# Fitting a nanobody to S-(hydroxymethyl)glutathione synthase

How does a binder grip a surface where acidic, basic and greasy side chains lie beside exposed backbone? Every polar group it buries loses water and needs a new partner. A nanobody faces that problem on this S-(hydroxymethyl)glutathione synthase from Gammaproteobacteria.

Target: MISGSCLCGAVKFTIKNQPKKFYRCHCSLCRRQSGVGHNLATIVKVEDFDWQTSKELISSWKKESGYRNDFCKKCGSTVPNILRGQPYVWLPLGLLNENIKADCCGDFCTDDSMVWDCVRSANSNKKAVSSLFDLLVMLNVEQAKLE

Starting nanobody: QVQLVESGGGLVQAGGSLRLSCAASGRTSDLFAMGWFRQAQGKEREFVATILWAGGYTYYTNSVKGRFTISRDDATNTVYLQMNSLKPEDTAIYYCAAVEDFFSGRTMKESDVDYWGQGTQVTVSS

Predicted starting complex, target first:
């Protein structure tokens, strides 16, 4: 079990298992949300994720396209969010309190990359990943069970 | 705002069946999940079942697995709870619940629920 928190510590969560893979997205939305050349994140099953905080500490900004940024109301740190209609959680790796071993499974939207962002990955893609399913396979995430 | 209206409760003999309905109205496109809770007399309200708005993923508390089925009709924005093989311990007020953006684990947490129905009584006699 691994814990994570925002900068000020008000937003807290746990995950059951260490993520083994992460990805980077270089699209302009991800660059502007993170303030660097890309995001760096993984995905976990919602059943393996547990909020240790009340929802009142989190604010959301959403585009009609489905893009969203959830963040701590107190400190502004980007925090995890559920994937709409899917039993998965998007998790920025920098929030984890423990150092973990994880490998980059791919870089996406590299046609939007900034020239100063030194990204070195064998699996680089000009466009977004084609589906959540494909991303889950690349991240080595077990499929959520239908019951 | 979203409004939830339950129906279908009643009195049934042990071993019987009932189907509860929860009609959702208002800004239902913002929902992530709907589900059911129940509260027996003198007890805390407890989670029964969840259905995710898209994808059809469902979760159940252990005591109802195999007996209860949660489902959704997209055309009418209605969630159903089909309750089979009913037992006296299933006697409770059943509440429809809905969640917008905050969900974790398998069991919808009562404190995370954004909208509640008024409740419908289910009574199972021996």
């Amino acid at each position: 079990m691994i814990s994570g928190s925002c900068l000020c510590g008000a937003v807290k969560f746990t995950i059951k298992n260490q993520p083994k893979k992460f990805y980077r997205c270089h699209c302009s939305l991800c660059r502007r949300q993170s303030g660097v050349g890309h995001n760096l994140a993984t995905i976990v099953k919602v059943e393996d994720f547990d909020w240790q905080t009340s929802k009142e500490l989190i604010s959301s900004w959403k585009k009609e396209s489905g893009y969203r940024n959830d963040f701590c109301k107190k400190c502004g740190s980007t925090v995890p969010n559920i994937l709409r209609g899917q039993p998965y959680v998007w998790l920025p790796l920098g929030l984890l309190n423990e150092n973990i071993k994880a490998d980059c499974c791919g870089d996406f939207c590299t046609d939007d990359s900034m020239v100063w962002d030194c990204v070195r990955s064998a699996n680089s893609n000009k466009k977004a990943v084609s589906s959540l399913f494909d991303l889950l396979v690349m991240l080595n995430v077990e499929q959520a069970k239908l019951e | 705002q979203v409004q939830l209206v339950e129906s279908g409760g009643g009195l049934v003999q042990a071993g019987g069946s009932l189907r509860l309905s929860c009609a959702a109205s208002g800004r239902t496109s913002d929902l992530f999940a709907m589900g059911w809770f129940r509260q027996a007399q003198g007890k805390e309200r407890e989670f029964v079942a969840t259905i995710l708005w898209a994808g059809g993923y469902t979760y159940y508390t252990n005591s109802v697995k195999g007996r209860f089925t949660i489902s959704r009709d997209d055309a009418t924005n209605t969630v159903y709870l089909q309750m089979n093989s009913l037992k006296p311990e299933d006697t409770a007020i059943y509440y429809c619940a809905a969640v917008e953006d905050f969900f974790s684990g398998r069991t919808m947490k009562e404190s995370d629920v954004d909208y509640w129905g008024q409740g419908t009584q289910v009574t199972v006699s021996s």

All structures and changes in binding here are computed, not measured. Numbering runs sequentially along each chain, without an antibody scheme. Each candidate makes three swaps in the template, the best design so far. Swapped residues belong to the binder, and the residues they touch belong to the target.

## Gly55 to Glu, Phe103 to Met, Asp112 to Trp

Problem: Gly55 grazes Gly85 and Leu146, Phe103 rests on Val46, and Asp112's backbone hydrogen-bonds to Lys55. Is predicted binding lower or higher after these swaps?

Solution: Lower, so the template stays. Trp112 adds packing against Trp51, Ser54 and Lys55, but Met103 only brushes its neighbours. Losing the ring at 103 may outweigh the gain.

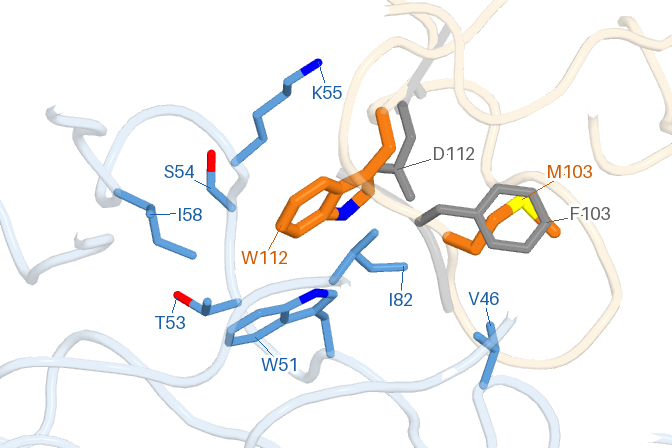
Asp112 to Trp and Phe103 to Met, old side chains gray and new orange, with target Val46, Trp51 and Lys55 in blue. The close-ups each come from a single predicted structure, whose polar contacts are dashed; only those that persist from model to model count as bonds in the text.

## Tyr57 to Met, Gly105 to Tyr, Val113 to Trp

Problem: Tyr57 lies against Pro87, Ala144 and Leu146, Gly105 pairs backbones with Val46 and Phe49, and Val113 skims Lys55. Does this candidate give the target a stronger partner?

Solution: No, a far weaker one is predicted. The nanobody shifts: Met57 meets Glu47, Tyr105 reaches Asp50, Trp113 has no lasting contact, and binder Leu52, Ala54 and Phe103 lose their packing. Bulk at 105 may force the move.

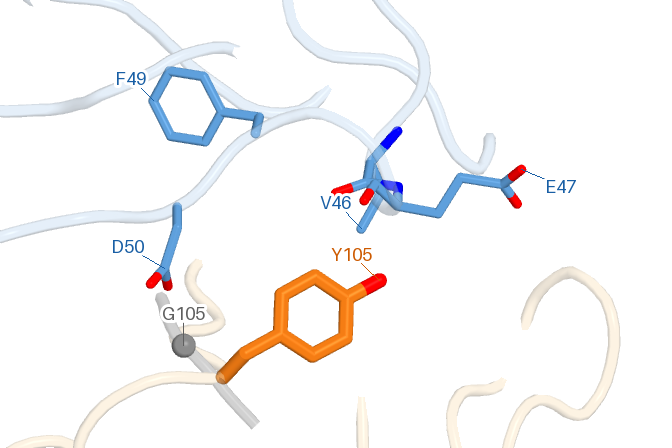
Gly105 to Tyr near target Val46, Phe49 and Asp50, with the old binder overlaid on the new pose.

## Glu100 to Asp, Asp101 to Glu, Ser111 to Phe

Problem: Asp101 forms salt bridges with Lys62 and Arg68, while Glu100 brushes Ile82 and Ser111 brushes Lys55. What happens to target engagement?

Solution: It is predicted to weaken greatly. No reliable bound arrangement emerges, so contacts cannot explain why.

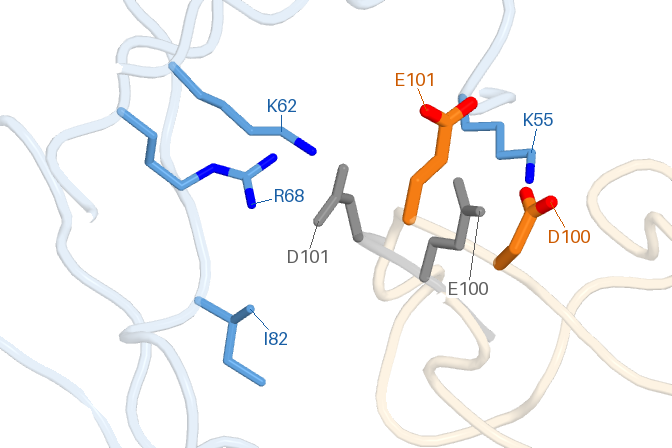
Asp101 to Glu and Glu100 to Asp near target Lys62, Arg68 and Ile82.

## Gly56 to Trp, Ser104 to Leu, Lys109 to Asn

Problem: Gly56 grazes Leu146, Ser104 nestles against Phe49, Asp50 and Trp51, and Lys109 pairs with Asp50. Do these swaps improve binding?

Solution: No, predicted binding is much worse, with no dependable pose. Ser104 and Lys109 both hydrogen-bond to Trp51's backbone in the template, and losing those bonds may matter.

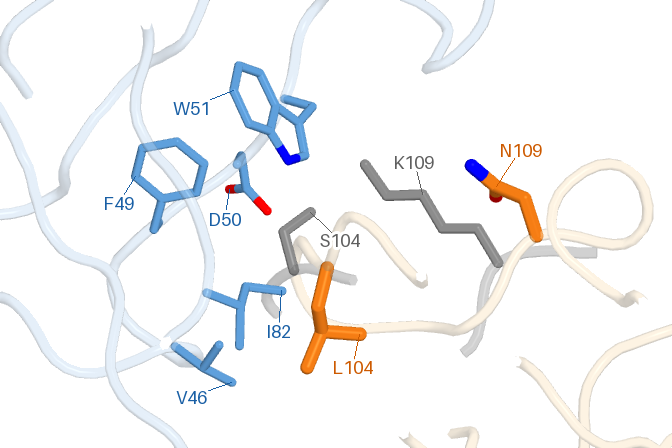
Ser104 to Leu and Lys109 to Asn near target Phe49, Asp50 and Trp51.

## Leu52 to Val, Ser104 to Ala, Ser111 to Thr

Problem: Leu52 leans on Pro87, Ser104 bonds to Trp51's backbone, and Ser111 skims Lys55. Does predicted binding fall or rise?

Solution: It falls steeply, and placement becomes uncertain. Alanine is small but lacks serine's hydroxyl, hinting that size alone is insufficient at 104.

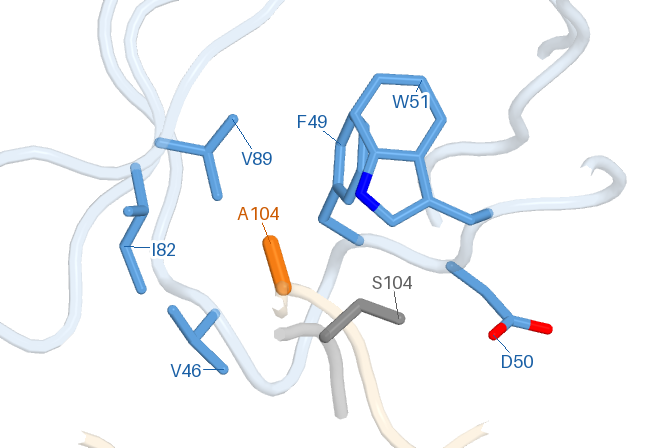
Ser104 to Ala near target Phe49, Asp50 and Trp51.

## Gly105 to Arg, Lys109 to Arg, Val113 to Glu

Problem: Gly105 bonds to Val46 and Phe49, Lys109 holds Asp50 and Trp51, and Val113 grazes Lys55. Is this candidate a stronger partner?

Solution: No, it is modelled as far weaker, without a convincing pose. Arginine preserves the charge at 109 but may crowd the backbone pairing at 105.

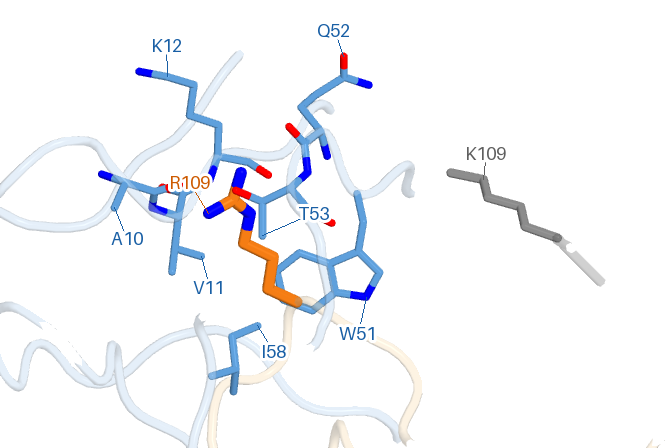
Lys109 to Arg, overlaid on the earlier pose, near target Trp51, Gln52 and Thr53.

## Phe103 to Gln, Ser104 to Ala, Gly105 to Thr

Problem: This stretch of the binder's CDR3 loop contacts Val46, Phe49, Asp50 and Trp51. How should engagement respond?

Solution: Much weaker engagement is expected, with no clear docking position. Removing a ring, a hydroxyl and a flexible glycine together probably spoils the fit against the target's strand.

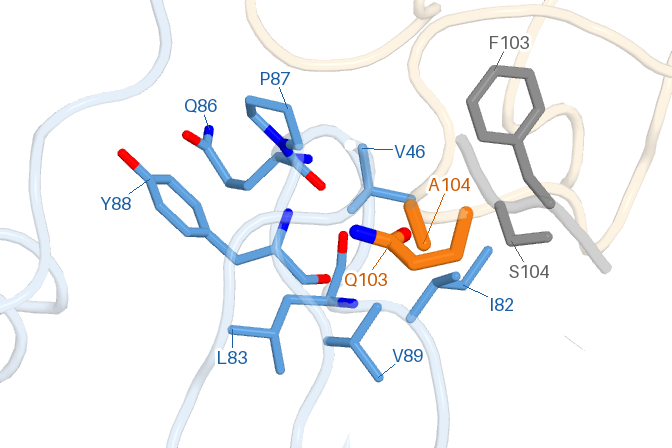
Phe103 to Gln and Ser104 to Ala, overlaid on the earlier pose, near target Val46 and Ile82.

## Phe32 to Tyr, Ala54 to His, Phe103 to Trp

Problem: Phe32 covers Ile82, Gly85 and Gln86, Ala54 meets Gly85, and Phe103 rests on Val46. Do these swaps improve binding?

Solution: Yes, predicted binding improves, and all three enter the template. Tyr32 adds a hydrogen bond to Gln86's backbone, His54 reaches Arg84, and Trp103 spans Val46 and Ile82 while its backbone bonds to Trp51. Binder Lys109 loses its own bond to Trp51. The larger side chains plausibly cover more surface, though no swap can claim sole credit.

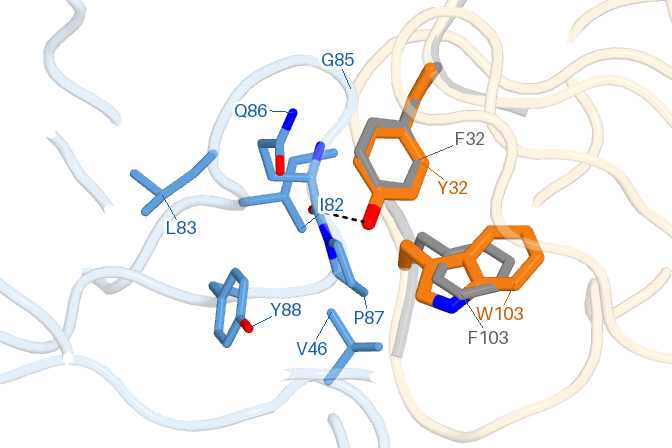
Phe32 to Tyr and Phe103 to Trp near target Val46, Ile82 and Gln86.

## Tyr57 to Trp, Phe102 to His, Val113 to Gln

Problem: Tyr57 contacts Pro87, Ala144 and Leu146, Phe102 sits among Trp51, Ser54, Lys55 and Ile58, and Val113 brushes Lys55. Is predicted binding lower or higher?

Solution: Far lower, with no trustworthy pose. Histidine may be too polar for the greasy patch around target Trp51 and Ile58.

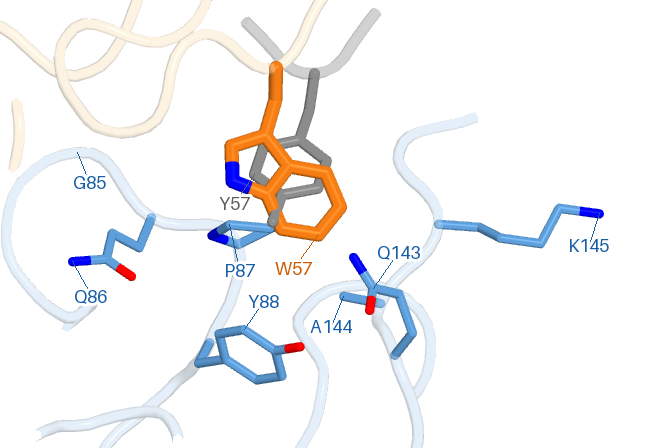
Tyr57 to Trp near target Pro87 and Ala144.

## Gly56 to Asp, Tyr57 to Asn, Tyr59 to Pro

Problem: Gly56 skims Leu146, Tyr57 covers Pro87, Ala144 and Leu146, and Tyr59 grazes Val46 and Pro87. Does the target gain a stronger partner?

Solution: No, the prediction is a much weaker one, uncertainly placed. Two rings disappear, and proline may distort the binder's backbone.

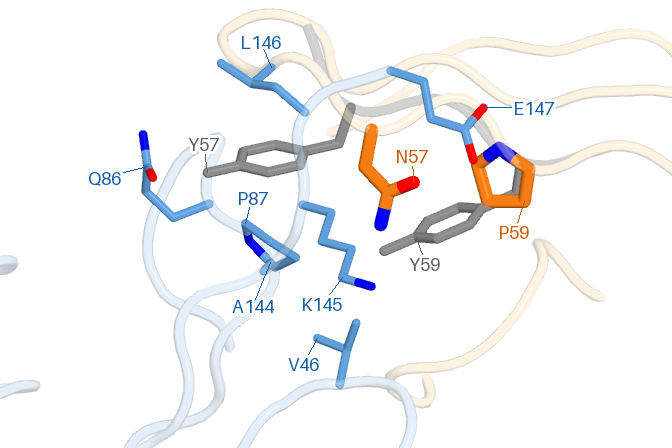
Tyr57 to Asn and Tyr59 to Pro, overlaid on the earlier pose, near target Pro87 and Leu146.

## Ser29 to Asn, Phe102 to Val, Arg106 to Leu

Problem: Ser29 brushes Arg84, Phe102 occupies the Trp51 patch, and Arg106 forms a salt bridge with Glu47. What follows for engagement?

Solution: Predicted engagement drops sharply, leaving the pose unresolved. Valine is greasy but perhaps too short, and leucine cannot supply a salt bridge.

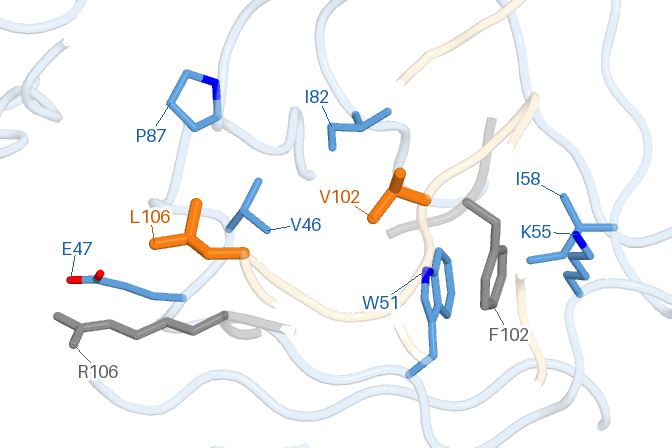
Phe102 to Val and Arg106 to Leu near target Glu47, Trp51 and Ile58.

## Asp101 to Tyr, Phe102 to Tyr, Gly105 to Phe

Problem: Asp101 pairs with Lys62 and Arg68, Phe102 covers the Trp51 patch, and Gly105 bonds to Val46 and Phe49. Does binding improve?

Solution: No, computed binding is far worse, with no credible pose. Bulk at 105 is again a suspect, so tyrosine at 102 cannot be judged alone.

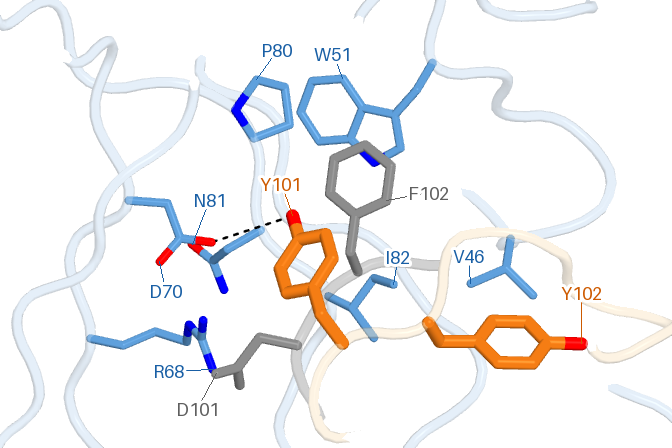
Phe102 to Tyr and Asp101 to Tyr near target Trp51, Arg68 and Ile82.

## Gly55 to Arg, Phe102 to Glu, Asp114 to Ser

Problem: Gly55 now shares a backbone hydrogen bond with Gly85, Phe102 lies against Trp51 and Ile58, and Asp114 pairs with Lys55. Does predicted binding go down or up?

Solution: Far down, and no firm placement emerges. Putting charge on a greasy patch while removing a salt bridge is probably costly.

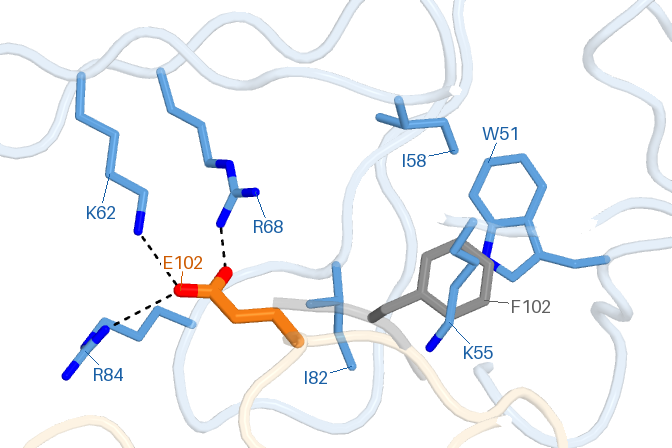
Phe102 to Glu near target Trp51, Lys55 and Ile58.

## Phe102 to Arg, Ser104 to Asp, Asp112 to Asn

Problem: Phe102 and Ser104 both touch Trp51, and Asp112's backbone bonds to Lys55. Do these swaps make a stronger partner?

Solution: No, a far weaker one is expected, its pose in doubt. Charges at 102 and 104 may be too expensive to strip of water.

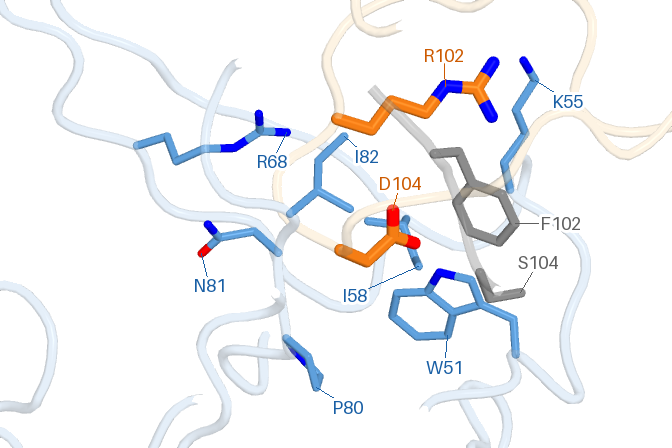
Ser104 to Asp and Phe102 to Arg, overlaid on the earlier pose, near target Trp51, Ile58 and Arg68.

## Asp30 to Ser, Asp101 to Asn, Ser111 to Lys

Problem: Asp30 has no lasting contact, Asp101 bridges to Lys62 and Arg68, and Ser111 grazes Lys55. What happens to engagement?

Solution: Stronger engagement is predicted, and all three swaps join the template. Asn101 hydrogen-bonds to Lys62 and Arg68, Ser30 brushes Lys62, and Lys111 only skims Lys55. Binder Leu52 gains packing against Gly85, while Tyr57 loses Ala144. A neutral amide apparently suffices at 101, but these contacts do not clearly explain the gain.

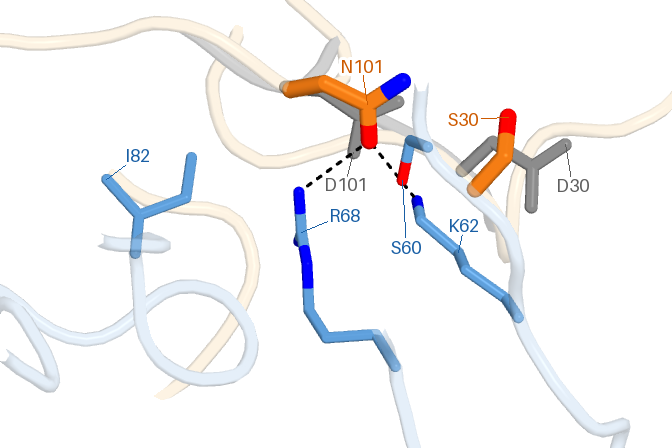
Asp101 to Asn and Asp30 to Ser near target Lys62 and Arg68.

## Tyr32 to Val, Ser104 to Asn, Val113 to Ala

Problem: Tyr32 and Ser104 hydrogen-bond to the backbones of Gln86 and Trp51 respectively, and Val113's backbone now bonds to Lys55. Do these swaps improve binding?

Solution: No, predicted binding is much worse, without a reliable pose. Valine lacks tyrosine's reach, and asparagine may be too large at 104.

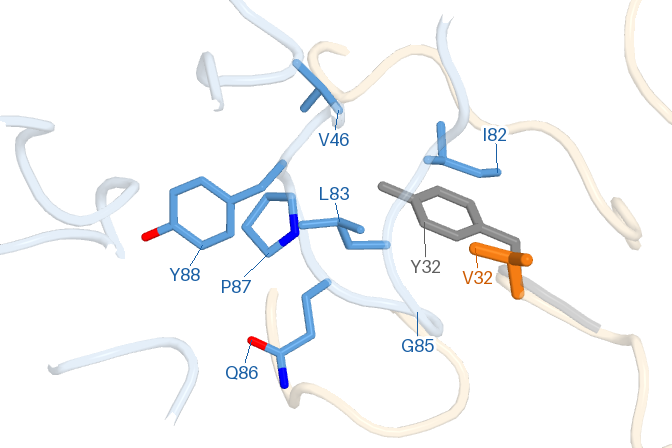
Tyr32 to Val, overlaid on the earlier pose, near target Ile82, Gly85 and Gln86.

## His54 to Tyr, Glu100 to Leu, Gly105 to Tyr

Problem: His54 rests against Arg84 and Gly85, Glu100 grazes Lys62 and Ile82, and Gly105 bonds to Val46 and Phe49. Is predicted binding lower or higher?

Solution: Much lower, with placement unresolved. A ring at 105 plausibly obstructs the close approach of the two backbones.

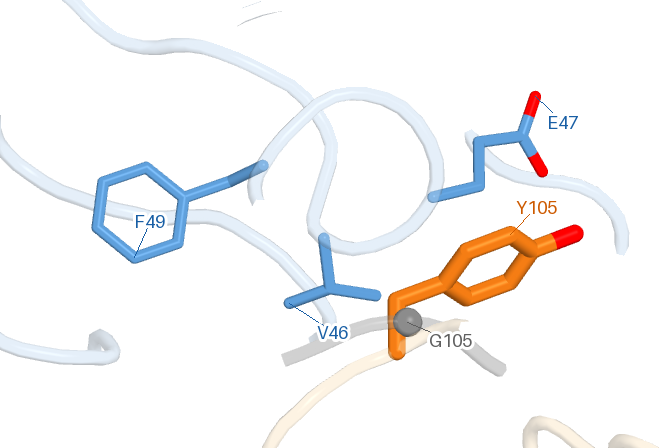
Gly105 to Tyr near target Val46, Glu47 and Phe49.

## What this target wants

The best design carries Asp30 to Ser, Phe32 to Tyr, Ala54 to His, Asp101 to Asn, Phe103 to Trp and Ser111 to Lys. Its predicted binding is far better than the starting nanobody's, though confidence in the modelled interface is moderate.

Final nanobody: QVQLVESGGGLVQAGGSLRLSCAASGRTSSLYAMGWFRQAQGKEREFVATILWHGGYTYYTNSVKGRFTISRDDATNTVYLQMNSLKPEDTAIYYCAAVENFWSGRTMKEKDVDYWGQGTQVTVSS

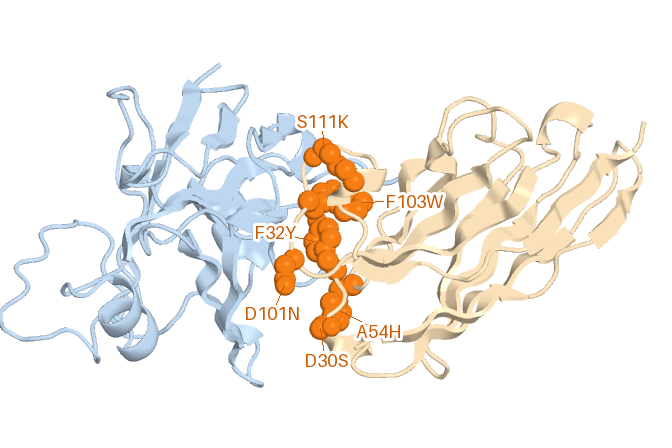
The final complex, target pale blue and binder pale orange, with changed side chains as orange spheres.

The predictions favor a CDR3 that combines aromatic packing with close backbone pairing. Binder Phe102 covers target Trp51 and Ile58, while Trp103 spans Val46 and Ile82. Ser104 offers a small hydroxyl to Trp51's backbone, and Gly105 pairs with Val46 and Phe49.

Around this core, they favor polar partners for the target's charges: binder Asn101 for Lys62 and Arg68, Arg106 for Glu47 and Glu147, and Asp114 for Lys55. Binder Tyr32, Leu52, His54 and Tyr57 cover the target loop from Arg84 to Pro87 with rings and greasy surface.

They disfavor adding a side chain at 105, replacing Ser104, or exchanging Phe102 or Tyr57. Every candidate doing so fares far worse, although swaps always come in groups, so each position's role remains an inference.